Substitutions in a minibinder against ribosomal protein uS15

Target, bacterial small ribosomal subunit protein uS15: MLTKQKKKNVIKKFQQHDGDTGSSEVQVAILSAEIDELAGHLKLHHKDHSSRRGLLRKVGERRRLLRYLQKEDSKSYEQLVKKLNLKQAKALLKTADLDGDMTDSDNAEDNS

Starting binder: NPELIRLARLLKRLEARVESKLDNFQDARAKTDDKEIINEAFNELDDAMEVKQQIEDRYKALAQ

Predicted structure:
């Protein structure tokens, strides 16, 4: 999805050292660029279900890497989130919310 | 196992919620260039995916 040149540019901006192509920071940055490209593609091709699934996969993958980075190096995580202009996700779901209130989930099938 | 059945039904509903938030995100990108509106819709998608992931993890732990 990303061109080779765009991928190189992203790596250069986010690498942690020369030759870094695989650190969590670089991977998050690449995923962020890919997410933006897929979202732009879907703006014109919103019925492309394969690209919708791909977008969701990349968002989930990025979230997992960010959670990992937050635990391993919270300073780098905060710098990366700021650099990518990401807002923190809402607080984690509590079990009580699920056991006591299912209205969004039950009604989502009807409201869609 | 009735708890597994309950979690499986919940995961189906959460999947539908994620798809709905994805639709909202794409609608926002189609309607405006306002980054704050687009980012808000994205954050709602991201939150729904986090909720779904937590329930998936709970399902996997119970299904061992």
């Amino acid at each position: 999805m990303l061109t080779k040149q765009k991928k190189k540019n992203v790596i250069k901006k986010f690498q942690q050292h020369d030759g870094d192509t695989g650190s969590s920071e670089v991977q998050v940055a690449i995923l962020s660029a890919e997410i933006d490209e897929l979202a732009g593609h879907l703006k014109l091709h919103h019925k492309d279900h394969s690209s919708r699934r791909g977008l969701l996969r990349k968002v989930g993958e990025r979230r997992r890497l960010l959670r990992y980075l937050q635990k391993e190096d919270s300073k780098s995580y905060e710098q990366l989130v700021k650099k990518l202009n990401l807002k923190q996700a809402k607080a984690l779901l509590k079990t009580a919310d699920l056991d006591g209130d299912m209205t969004d989930s039950d009604n989502a099938e009807d409201n869609s | 196992n009735p708890e597994l059945i309950r979690l499986a039904r919940l995961l189906k509903r959460l999947e539908a919620r994620v798809e709905s938030k994805l639709d909202n995100f794409q609608d926002a990108r189609a309607k405006t260039d306002d980054k704050e509106i687009i980012n808000e819709a994205f954050n709602e998608l991201d939150d729904a995916m986090e909720v779904k992931q937590q329930i998936e993890d709970r399902y996997k732990a119970l299904a061992q």

The structures and outcomes below come from a computational model, so they are plausible predictions that no experiment has checked.

What does A16→E, in the binder's first helix, do to the starting design, our initial reference?

Result: The mutant scores level with the reference, which stays. Neither alanine nor glutamate makes lasting contact with the target. Elsewhere, binder D47 gains a salt bridge to target R63, with no evident benefit.

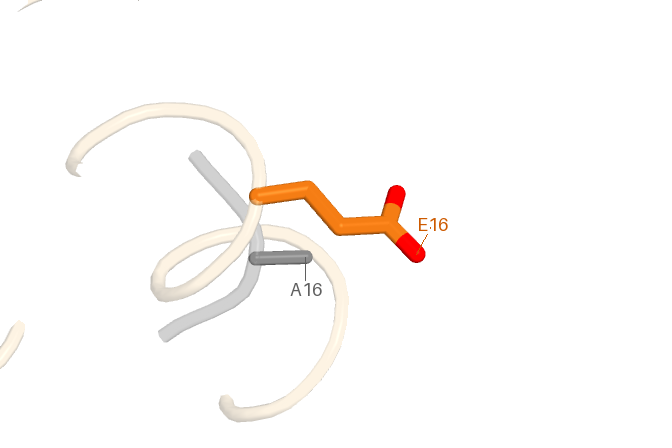
A16→E, with no target residue near enough to draw; close-ups show old side chains in gray, new ones in orange and target residues in blue. Only one of the repeated predictions is pictured each time, with dashes for its possible hydrogen bonds; a bond that most other predictions lack is treated as absent in the text.

How does L14→E, on the same helix, compare?

Result: Predicted affinity is essentially unchanged, and the substitution is left out. Position 14 has no stable partner before or after, although the binder shifts and its V51 loses contact with target L93.

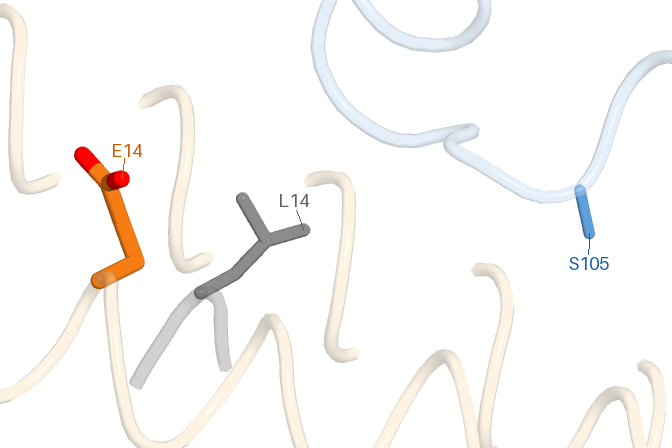
L14→E, with target S105.

What happens with D23→F + D46→W, one in each helix?

Result: The mutant is computed to be unfavorable and is discarded. In the reference, binder D23 forms a salt bridge with target R52, and binder D46 with target R63. Aromatic rings cannot supply those negative charges, a likely reason that the model no longer places the binder reliably.

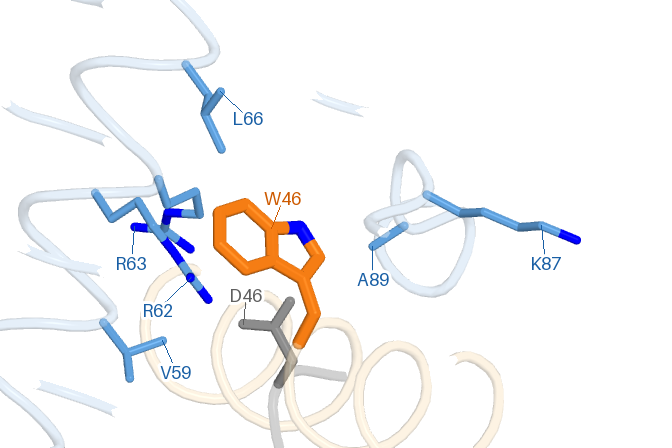
D46→W, with target V59, R62, R63 and K87.

What about D23→G + R29→H + D46→S?

Result: This mutant scores below the reference and is dropped, its placement uncertain. The same aspartates are removed, along with binder R29, which pairs with target D36 and touches A39 and K43. Lost charge pairing may be responsible, but this mutant cannot separate the substitutions.

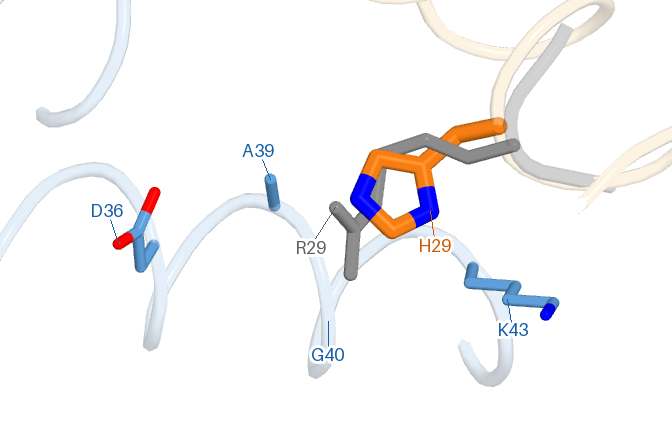
R29→H, with target D36, A39, G40 and K43.

How does the first helix take R6→K + Q26→R?

Result: The modelled interaction holds steady, and the reference stands. Lysine at binder position 6 does not keep the salt bridge to target D99. Binder R26 retains the contact with target L42 and reaches K43 and H46, but brings positive charge near R52. Gains and losses may cancel.

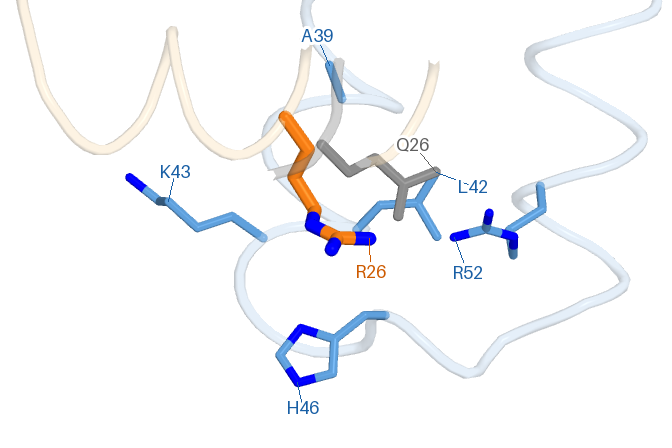
Q26→R, with target L42, K43, H46 and R52.

What follows from L10→E + F25→W + E50→D?

Result: The mutant scores about the same and is not adopted. The binder shifts, and its position 10 lets go of target M102, while its W25 touches target L55 as well as A39. Binder D50 loses target L92 but keeps the salt bridges to R63 and R67, suggesting that either acid can serve here.

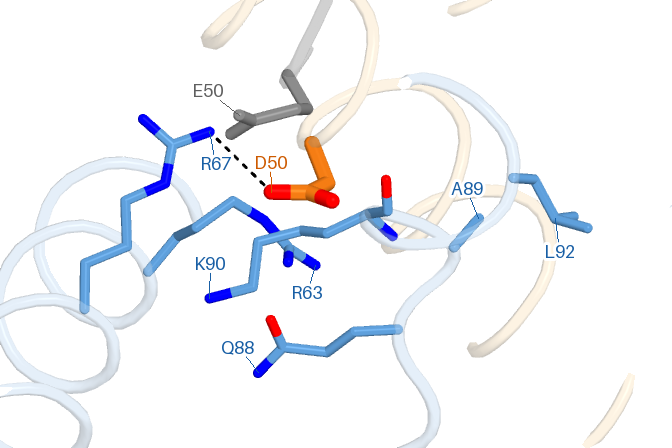
E50→D, with target R63, R67 and L92.

What is the effect of L22→W, midway along the first helix?

Result: Predicted affinity decreases, so leucine stays. Binder L22 nestles against target R52, L55 and L56, whereas the tryptophan mutant has no dependable position on the target. The large, rigid ring is probably too bulky for this patch.

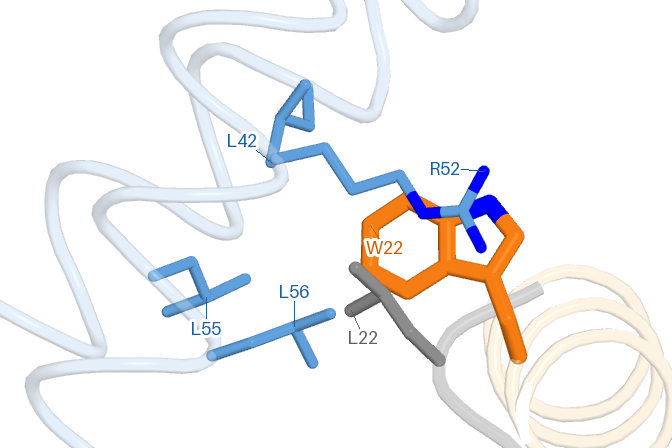
L22→W, with target L42, R52, L55 and L56.

What does D46→S do alone?

Result: The modelled interaction gets weaker, and the mutant is set aside. Binder D46 lies against target R63 and balances its charge; with neutral serine, the complex becomes uncertain. This substitution could by itself account for the decline of the earlier mutant containing it.

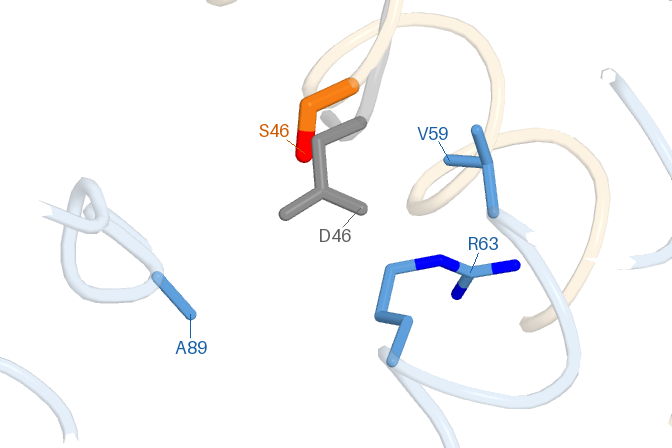
D46→S, with target V59, R63 and A89.

How does R13→T + V18→F + R58→T fare?

Result: It scores below the reference and is not kept. Binder R13 only grazes target M102 and S105, and binder R58 grazes target T95, while binder V18 rests against target L56. Crowding by phenylalanine is plausible, but without a trustworthy modelled complex the cause remains open.

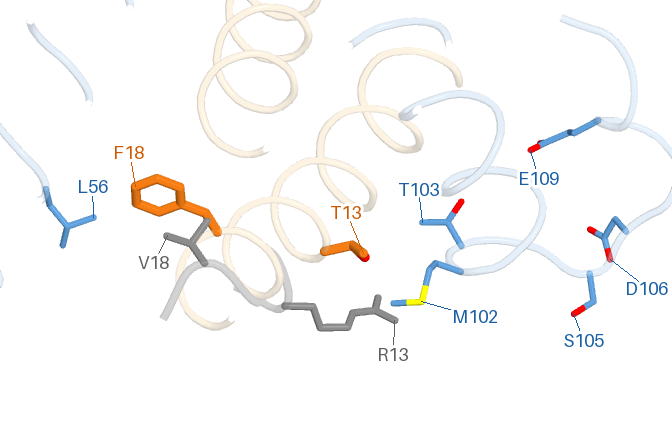
R13→T + V18→F, with target L56, M102 and S105.

What happens with R29→Y, late in the first helix?

Result: Predicted affinity increases, and this mutant becomes the reference. Tyrosine gives up the salt bridge to target D36 and the backbone hydrogen bond with K43, but stays against A39. Binder Q26 also gains a hydrogen bond to target R52. A flat ring may suit the shallow surface at target A39 and G40, though the contacts only partly explain the gain.

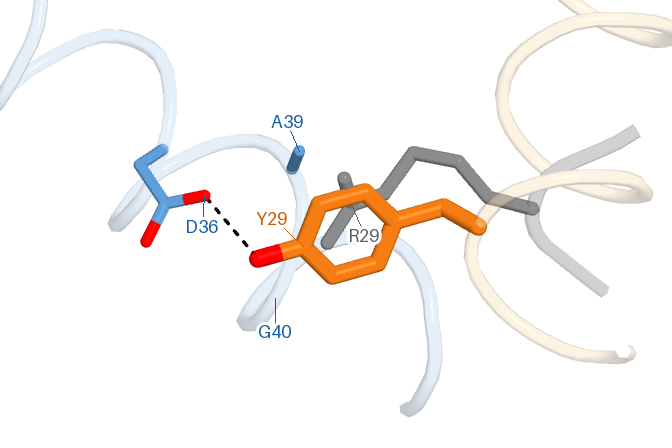
R29→Y, with target D36, A39 and G40.

What does D47→M + Q53→M do in the second helix?

Result: The modelled interaction gets much stronger, and both methionines enter the reference. Binder D47 only brushed target L92, and binder Q53 had no regular partner. Now M47 meets target Q88, and M53 lies across target G60, R63, R64 and R67. Arginines have nonpolar stems that a flexible methionine can cover, which may explain much of the gain, although neither substitution is tested alone.

The binder also shifts, adding salt bridges from its D46 to target R62 and from its D57 to target R67. This apparently outweighs a lost backbone hydrogen bond between binder D46 and target R63, and the approach of binder K60 to the similarly charged target R64.

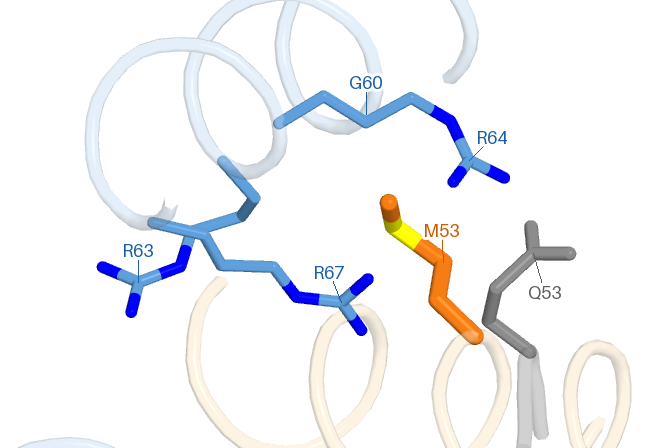
Q53→M, with target G60, R63, R64 and R67.

How does F25→I + A30→N + D46→E compare?

Result: The combination is computed to be unfavorable and goes no further. Binder E46 keeps the salt bridges to target R62 and R63, and binder N30, like alanine, hardly reaches the target. Binder I25, however, loses the contacts that phenylalanine now makes with target A39 and L55. The binder moves, and its Y29 loses both target G40 and a hydrogen bond it has acquired with D36. The missing ring is a reasonable suspect, but is not isolated.

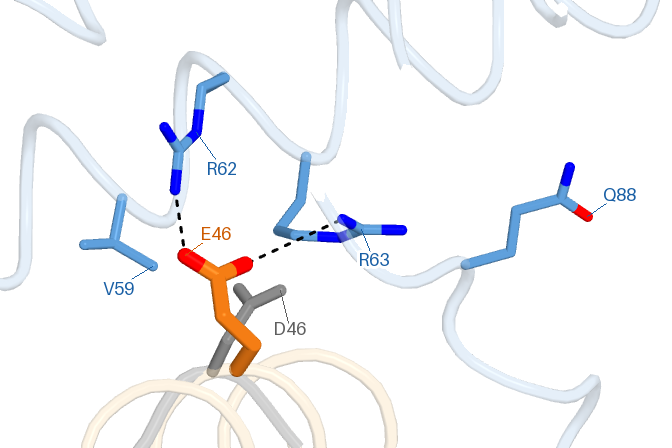
D46→E, with target V59, R62, R63 and Q88.

What comes of the charge reversal K12→E?

Result: Predicted affinity hardly moves, and K12 is retained. Neither side chain engages the target. New contacts from binder N43 to the target N85 backbone and from binder Q54 to target L93 bring no clear advantage.

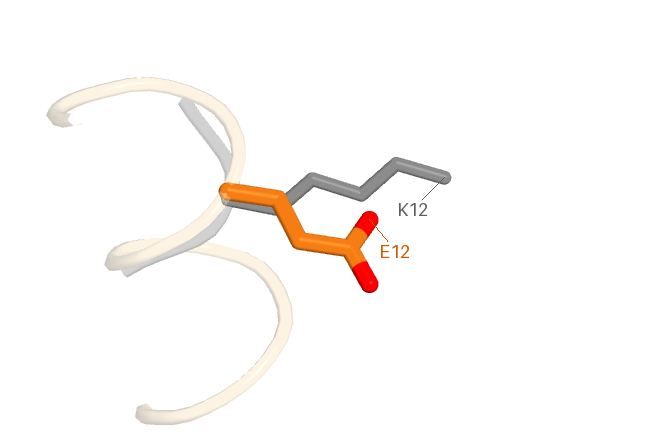
K12→E, with no target residue within drawing range.

What about Y29→W + N43→Q?

Result: The mutant scores below the reference, which is kept. Binder W29 still covers target A39, G40 and K43 but lacks tyrosine's hydrogen bond to D36. Binder position 43 moves from target Q88 to K87 as the binder shifts. Losing the hydroxyl may matter, though either substitution could contribute.

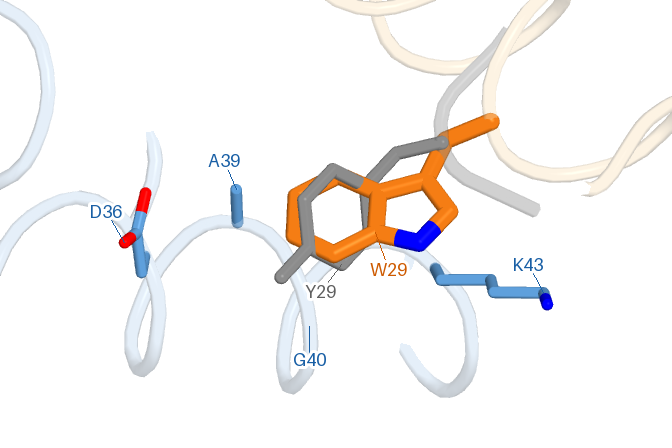
Y29→W, with target D36, A39, G40 and K43.

What is the effect of R13→Q + D27→Y + D46→Y?

Result: Predicted affinity decreases sharply, the model finds no convincing arrangement, and the mutant is rejected. Binder R13 and D27 have no lasting target contacts in the reference, whereas D46 pairs with target R62 and R63. Losing that acid is the likeliest cause, in line with the serine mutant.

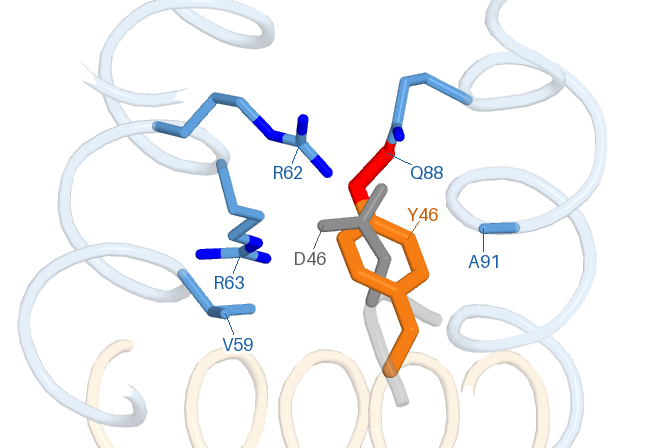
D46→Y, with target V59, R62, R63 and Q88.

How does D23→Q + F25→Y + N43→E fare?

Result: It scores above the reference, and all three substitutions are carried forward. Binder Q23 replaces the salt bridge to target R52 with a hydrogen bond, and binder Y25 keeps target A39 but loses L55. Binder E43 leaves target Q88 to lie along L86 and K87, hydrogen bonding to the K87 backbone. Binder N39 also bonds to the target N85 backbone, and binder M47 meets target A91. A closer fit to this target loop may underlie the gain, but no substitution can be credited alone.

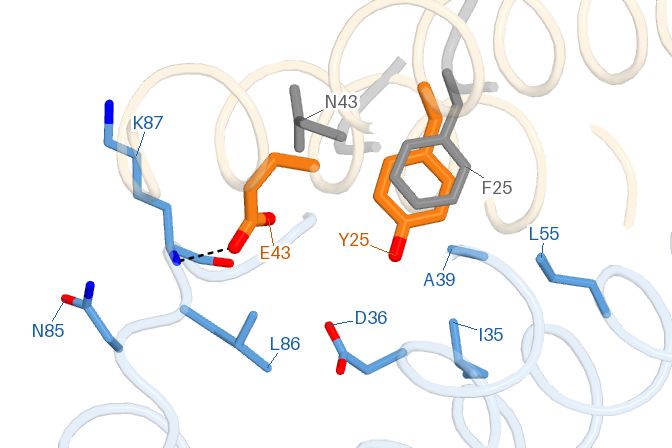
N43→E + F25→Y, with target A39, L55, N85, L86 and K87.

This last mutant is the best overall and scores far above the start, with a confidently predicted interface. It carries D23→Q + F25→Y + R29→Y + N43→E + D47→M + Q53→M.

Final binder: NPELIRLARLLKRLEARVESKLQNYQDAYAKTDDKEIINEAFEELDMAMEVKMQIEDRYKALAQ

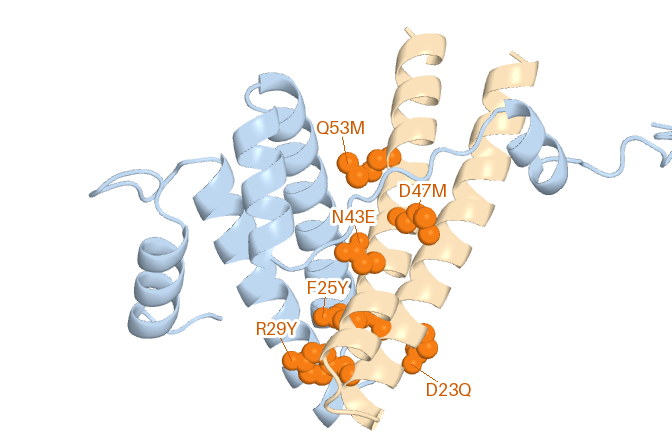
The final complex, with the target pale blue, the binder pale orange and the substituted side chains as orange spheres.

Against uS15, the predictions favor acids at binder positions 46, 50 and 57, facing target R62, R63 and R67, with methionine at 53 lying along the arginine stems. The evidence is clearest at 46, where every mutant lacking an acid scores lower. They also favor moderately sized nonpolar side chains at binder positions 18, 22 and 49, around target L55, L56 and V59.

At target D36, A39 and G40, the predictions favor tyrosine at binder position 29, with another aromatic ring at 25. Target R52 is met by acidic or hydrogen-bonding side chains at binder positions 19, 23 and 26, and the target loop from N85 to A91 by binder N39, F42, E43 and M47.

The clearest things to avoid are a neutral residue at binder position 46 and tryptophan at 22. Phenylalanine at 18, isoleucine at 25 and tryptophan at 29 are suspect, though tested only in combinations. Glutamate at 12, 14 or 16, away from the interface, offers no predicted gain.